# A minibinder against a cyanobacterial DUF1636 family protein

The surface this binder covers is a largely hydrophobic sheet, edged by an exposed strand and flanked by loops. It belongs to a DUF1636 family protein from Cyanophyceae. The structures and effects we discuss come from computation and remain untested by experiment.

Target: MTKHILFVCKSCNATSEQKQDKKQSDGSTLLDKLLALHQNWSRKSELEIQAVGCLWVCSHPCVVALSGTNKTTYLFTDLSLVESANALLEFSELYLDSDDGNVIWKQFPEVLQSSGVAQIPPVPQ

Starting binder: SRAERDFLLAVLAIMLRRYRRALRENRNLSPAARRYYARNVAQMEAFLRAAEQGEEDDEFLRRARRFLRSLGVRFRRKN

The binder's first helix lies across target Trp56, Leu75 and Ile120, its second reaches Val123 and Pro124, and its tail pairs with the strand carrying Val117 and Gln119. Every replacement is in the binder. We compare each variant with the parent, the best design so far, and carry forward only predicted improvements.

## 1. Ala13 and Lys78

Ala13→Val/Lys78→Leu is expected to reduce affinity. Valine meets target Trp56 just as alanine does, while leucine loses lysine's glancing contact with target Ser115. Binder Arg76 also gives up its hydrogen bond to target Gln119, which may contribute.

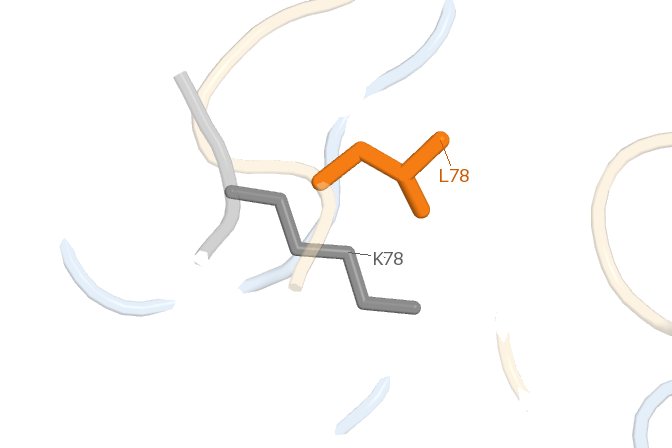
Lys78→Leu, with the old binder overlaid on the new pose: old side chains are gray, new ones orange and target residues blue, though none is near enough to draw here. Each close-up shows one of several predicted models, with close polar atoms joined by dashes; the text counts only contacts that most of the models share.

## 2. Val73, Arg74 and Arg77

Val73→Tyr/Arg74→Tyr/Arg77→Gln is predicted to weaken binding. In the parent, Arg74 forms a backbone hydrogen bond with target Gln119, while the other two only graze the target. The variant cannot be placed reliably, so its contacts offer no explanation.

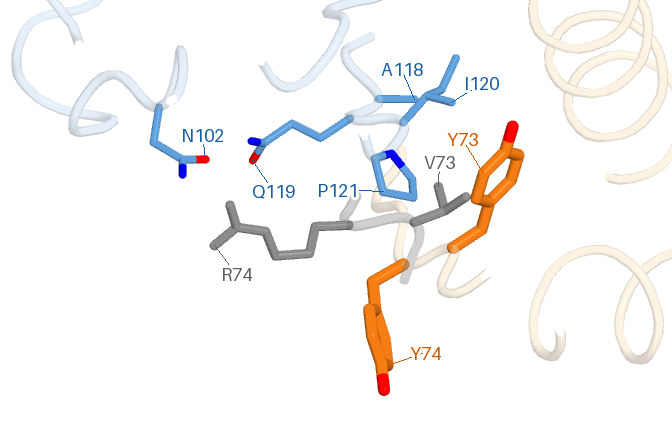
Arg74→Tyr/Val73→Tyr near target Ala118, Gln119, Ile120 and Pro121.

## 3. Tyr36 and Arg76

With Tyr36→Leu/Arg76→Tyr, expected affinity is essentially unchanged. The new tyrosine keeps arginine's contacts with target Trp105, Val117 and Gln119 and adds target Tyr74. Meanwhile, the second helix loses packing against target Pro124, possibly offsetting that gain.

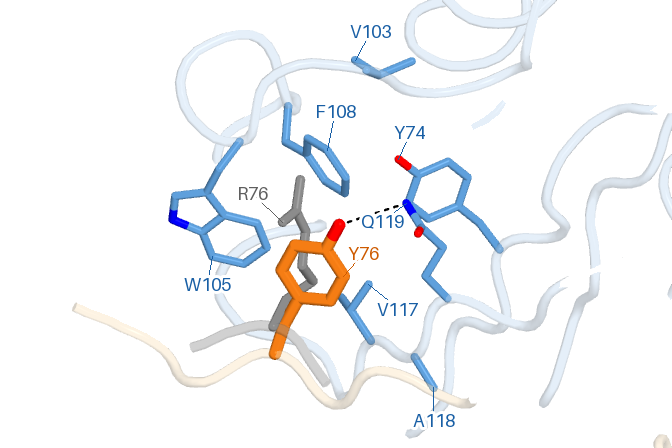
Arg76→Tyr among target Tyr74, Trp105, Val117 and Gln119.

## 4. Tyr36 and Arg74

Tyr36→Trp/Arg74→Asn leaves predicted binding about level. Tryptophan settles against target Pro124 as binder Tyr37 stops packing there. Asparagine loses arginine's packing on target Gln119 but keeps the backbone hydrogen bond, which needs no particular side chain.

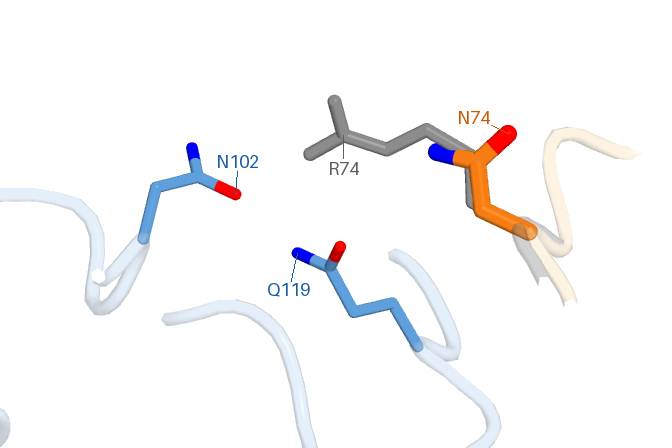
Arg74→Asn beside target Asn102 and Gln119.

## 5. Arg74 and Phe75

We expect little change in affinity from Arg74→Trp/Phe75→Met. Tryptophan preserves the contacts with target Gln119, and methionine takes over on target Ala118. Binder Arg76 loses some contacts, at no apparent net cost.

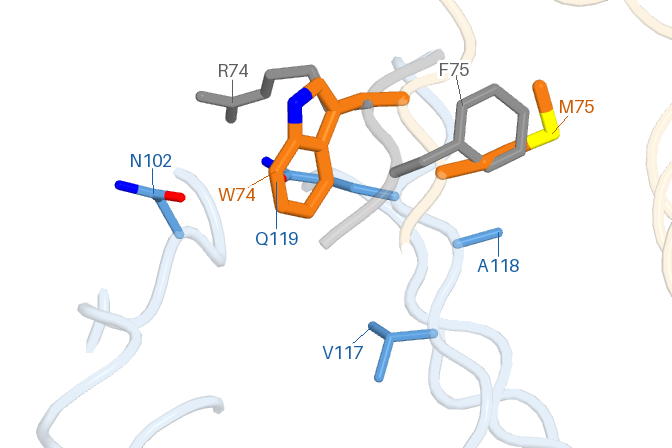
Arg74→Trp/Phe75→Met along target Val117, Ala118 and Gln119.

## 6. Arg18 and Arg76

Arg18→Leu/Arg76→Phe is predicted to strengthen binding and becomes the parent. Leucine still rests on target Thr73, without arginine's hydrogen bond or its reach to target Val123. Phenylalanine keeps the backbone pairing with target Val117 and lies against target Trp105 and Gln119.

The first helix also gains contacts with target Leu55, Ala65 and Leu75. Removing two charges plausibly suits this oily surface, though we cannot divide the credit.

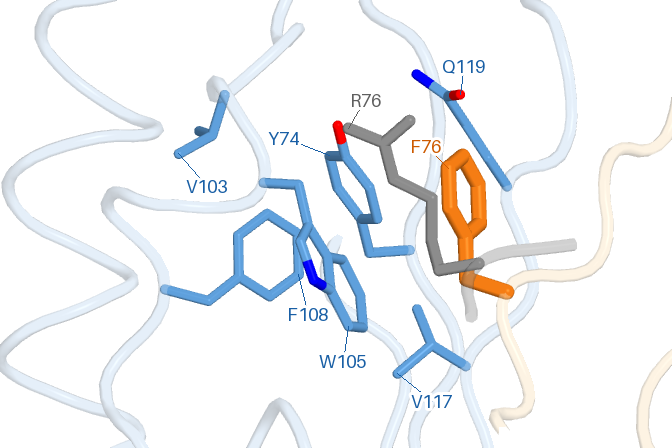
Arg76→Phe among target Trp105, Val117 and Gln119.

## 7. Arg17 and Leu29

Arg17→Met/Leu29→Ala is expected to enhance affinity, so we keep both replacements. Methionine retains arginine's contact with target Phe7 but not target Val52, and binder position 29 stays clear of the interface. No contact is gained; perhaps a neutral chain is cheaper to bury against that ring.

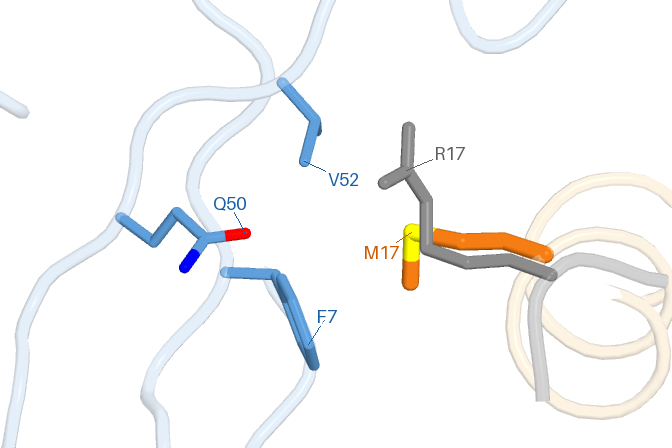
Arg17→Met near target Phe7, Gln50 and Val52.

## 8. Asp6, Arg21 and Asn79

Asp6→Tyr/Arg21→Lys/Asn79→Tyr is predicted to strengthen binding, giving us a new parent. Binder Tyr6 abandons aspartate's hydrogen bond to target Ser59, and Lys21 loses arginine's faint contacts.

Where Asn79 had no lasting partner, tyrosine hydrogen-bonds to target Asp78 and rests against it and Gly116. Binder Phe76 and Lys78 gain packing too, suggesting a better anchored tail.

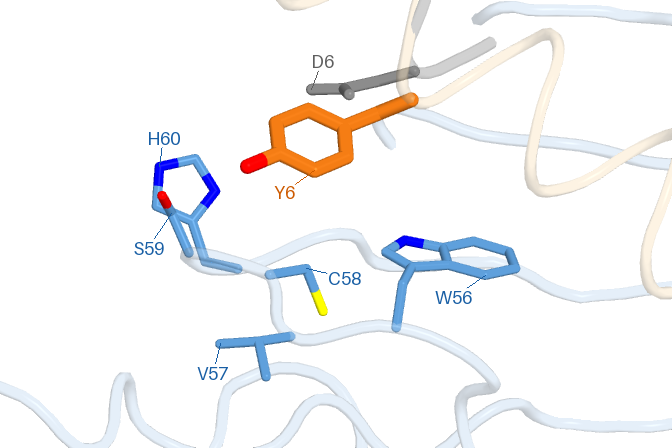
Asp6→Tyr beside target Val57, Ser59 and His60.

## 9. Leu9, Val73 and Phe75

Leu9→Ile/Val73→Arg/Phe75→Trp is expected to reduce affinity sharply. Isoleucine picks up target Trp56, but arginine loses valine's light contacts. The backbone bond to target Gln119 moves from binder Arg74 to Trp75, suggesting that the tail slips out of register. The first helix also loses contacts with target Val63 and Leu75.

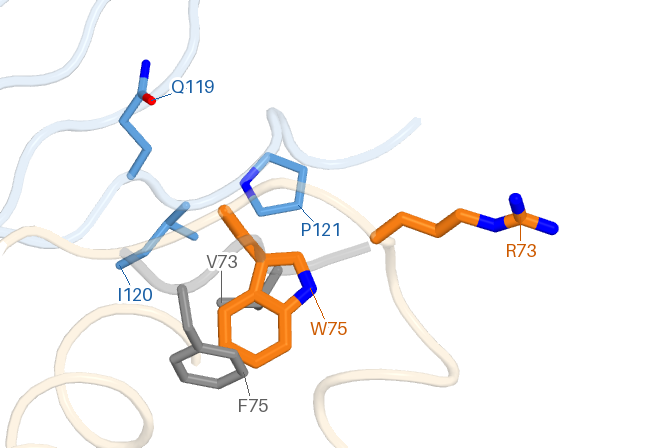
Phe75→Trp/Val73→Arg near target Gln119, Ile120 and Pro121, with the old binder overlaid on the new pose.

## 10. Phe7, Val73 and Tyr79

Phe7→Asn/Val73→Leu/Tyr79→Gln is predicted to weaken binding greatly. Binder Phe7 spans target Leu75, Thr77 and Gly116 through Ala118; asparagine reaches only Thr77, albeit with a hydrogen bond. Glutamine loses tyrosine's hold on target Asp78 and Gly116, while leucine changes little. Either lost ring could matter.

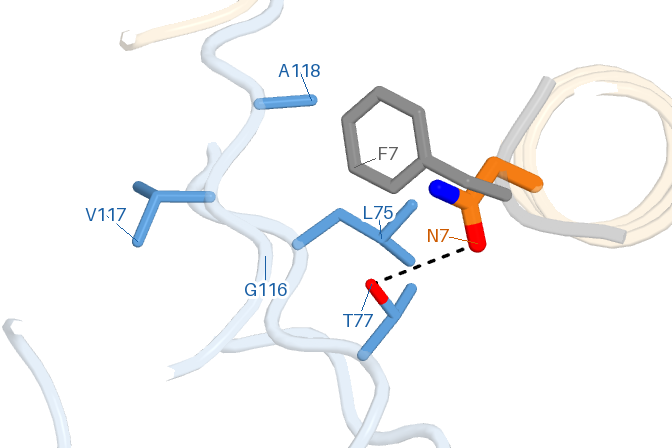
Phe7→Asn facing target Leu75, Thr77, Gly116, Val117 and Ala118.

## 11. Met17 and Arg77

For Met17→Ile/Arg77→Phe, we expect reduced affinity. Each residue keeps its partner, target Phe7 and Trp105 respectively. The cost may be indirect, since binder Phe76 stops packing against target Ala118 and binder Tyr79 against target Asp78.

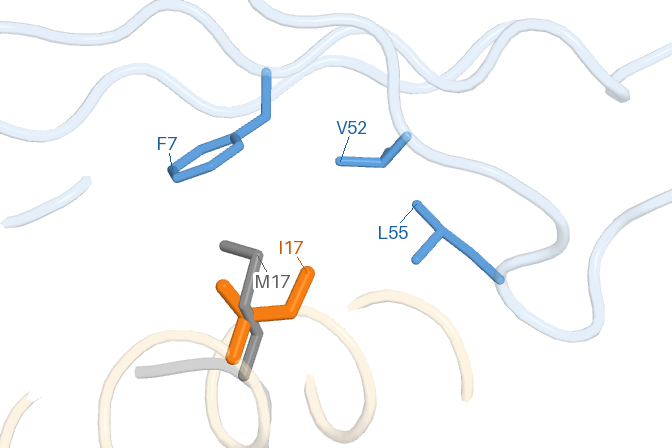
Met17→Ile near target Phe7, Val52 and Leu55.

## 12. Arg2, Phe7 and Tyr36

Arg2→Phe/Phe7→Trp/Tyr36→Phe is predicted to weaken binding substantially. Binder Phe2 only brushes target His60, and the other two retain their partners. However, binder Ala10 leaves target Val63, and binder Tyr79 loses packing on target Asp78. Tryptophan may be too large for the site, although it is not tested alone.

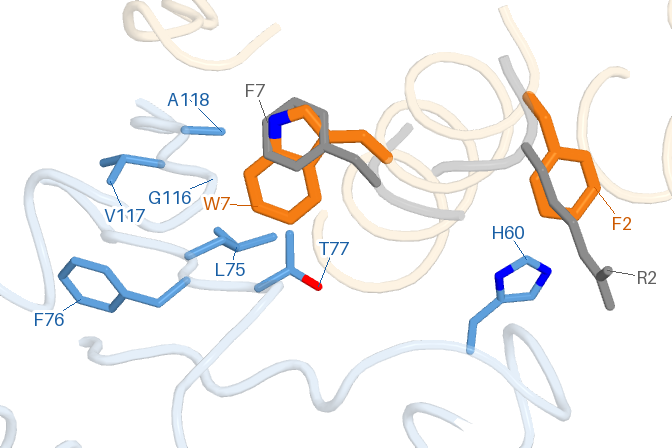
Phe7→Trp/Arg2→Phe with target His60, Leu75, Thr77 and Val117.

## 13. Leu9, Ala13 and Lys78

Leu9→Met/Ala13→Ile/Lys78→Tyr is expected to reduce affinity. Methionine gains target Trp56 and Val57, and isoleucine trades target Leu55 for Trp56. Tyrosine loses lysine's contacts with target Ser115 and Gly116, and its neighbors in the tail loosen, perhaps outweighing the helix's gains.

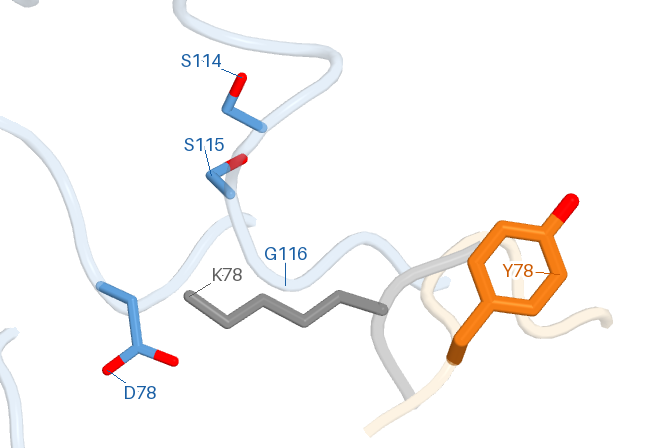
Lys78→Tyr near target Asp78, Ser115 and Gly116.

## 14. Ala10 and Tyr79

Ala10→Val/Tyr79→His brings a large predicted weakening of binding. Valine adds target Leu75 to alanine's contact with Val63, but binder Phe7 and Val11 both lose Leu75, as though the extra bulk props up the helix. Histidine, though aromatic, keeps none of tyrosine's contacts.

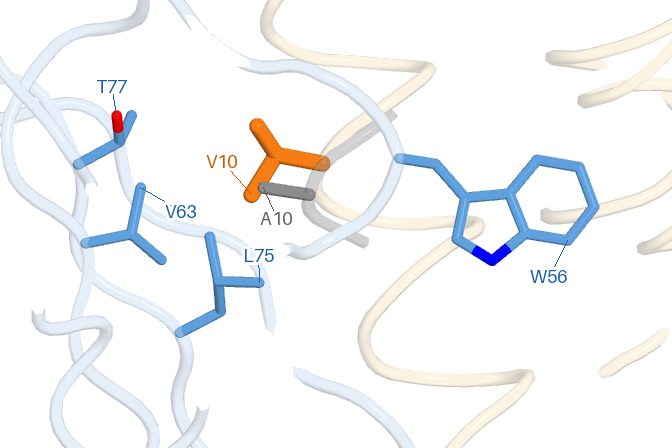
Ala10→Val among target Trp56, Val63, Leu75 and Thr77.

## 15. Leu9 and Ile14

Leu9→Ala/Ile14→Ser is expected to reduce affinity. Alanine gains target Trp56, but small, polar serine cannot reproduce isoleucine's packing on target Ala65, Leu75 and Ile120, probably leaving a gap. Binder Phe76 also loses its backbone bond to target Val117.

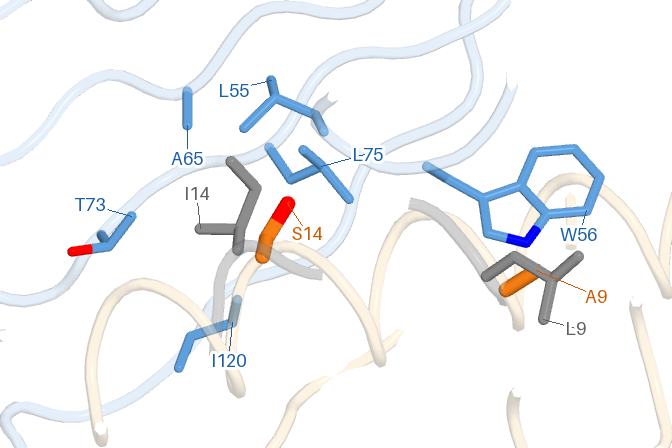
Ile14→Ser/Leu9→Ala with target Trp56, Ala65, Leu75 and Ile120.

## 16. Glu52 and Arg77

Glu52→Tyr/Arg77→Leu makes no appreciable difference to predicted binding. Neither residue at binder position 52 engages the target consistently. Leucine rests on target Trp105 as arginine does, suggesting that the charge is dispensable.

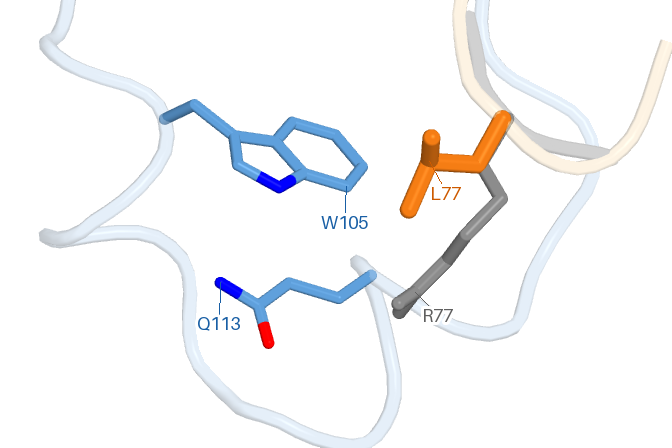
Arg77→Leu beside target Trp105 and Gln113.

## 17. Ala10 and Lys78

Ala10→Val/Lys78→Pro is predicted to weaken binding. Valine adds target Leu75 and Thr77, while binder Phe7 again loses target Leu75 and binder Val11 loses target Ile120. That recurrence supports crowding by valine, though proline also forfeits lysine's contacts with target Ser115 and Gly116.

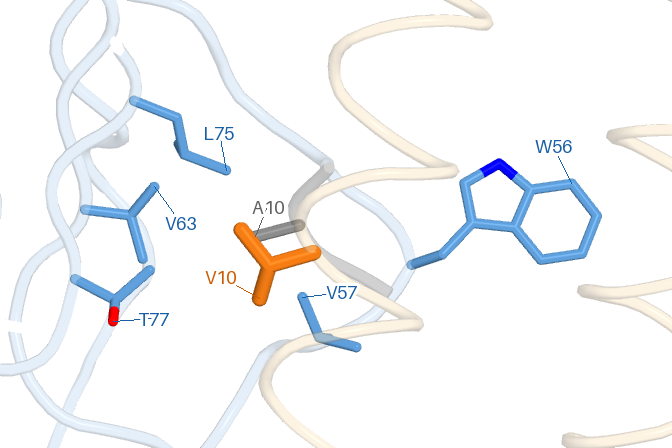
Ala10→Val among target Val63, Leu75 and Thr77.

## What this target wants

The best design is variant 8, carrying Asp6→Tyr/Arg17→Met/Arg18→Leu/Arg21→Lys/Leu29→Ala/Arg76→Phe/Asn79→Tyr. Its interface is modelled with confidence, and it is expected to bind far more strongly than the starting design.

Final binder: SRAERYFLLAVLAIMLMLYRKALRENRNASPAARRYYARNVAQMEAFLRAAEQGEEDDEFLRRARRFLRSLGVRFFRKY

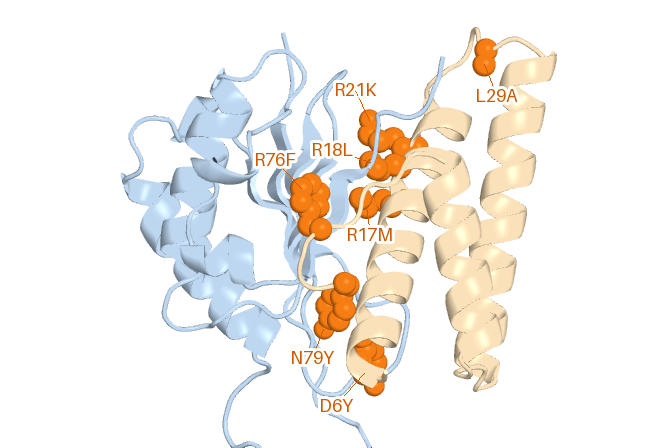
The final complex, with the target pale blue, the binder pale orange and side chains that differ from the start as orange spheres.

Because replacements come in groups, single-position lessons remain inferences. The predictions favor a close-fitting, nonpolar first helix: binder Phe7, Val11 and Ile14 around target Leu75, a small Ala10 against target Val63, and uncharged Met17 and Leu18 on target Phe7 and Thr73. From the second helix, binder Tyr36 and Tyr37 cover target Pro124 and Val123.

In the tail, they favor backbone pairing from binder positions 74 and 76 to target Gln119 and Val117, with phenylalanine at 76 against target Trp105. Binder Lys78 lies along target Ser115 and Gly116, and binder Tyr79 supplies a ring and a hydrogen bond for target Asp78. The side chain at binder position 74 appears flexible in choice, and 77 accepts leucine.

The predictions argue against adding bulk at binder positions 7, 10 and 13, putting small polar residues at 7 or 14, replacing Lys78 or Tyr79, and shifting the register of the tail.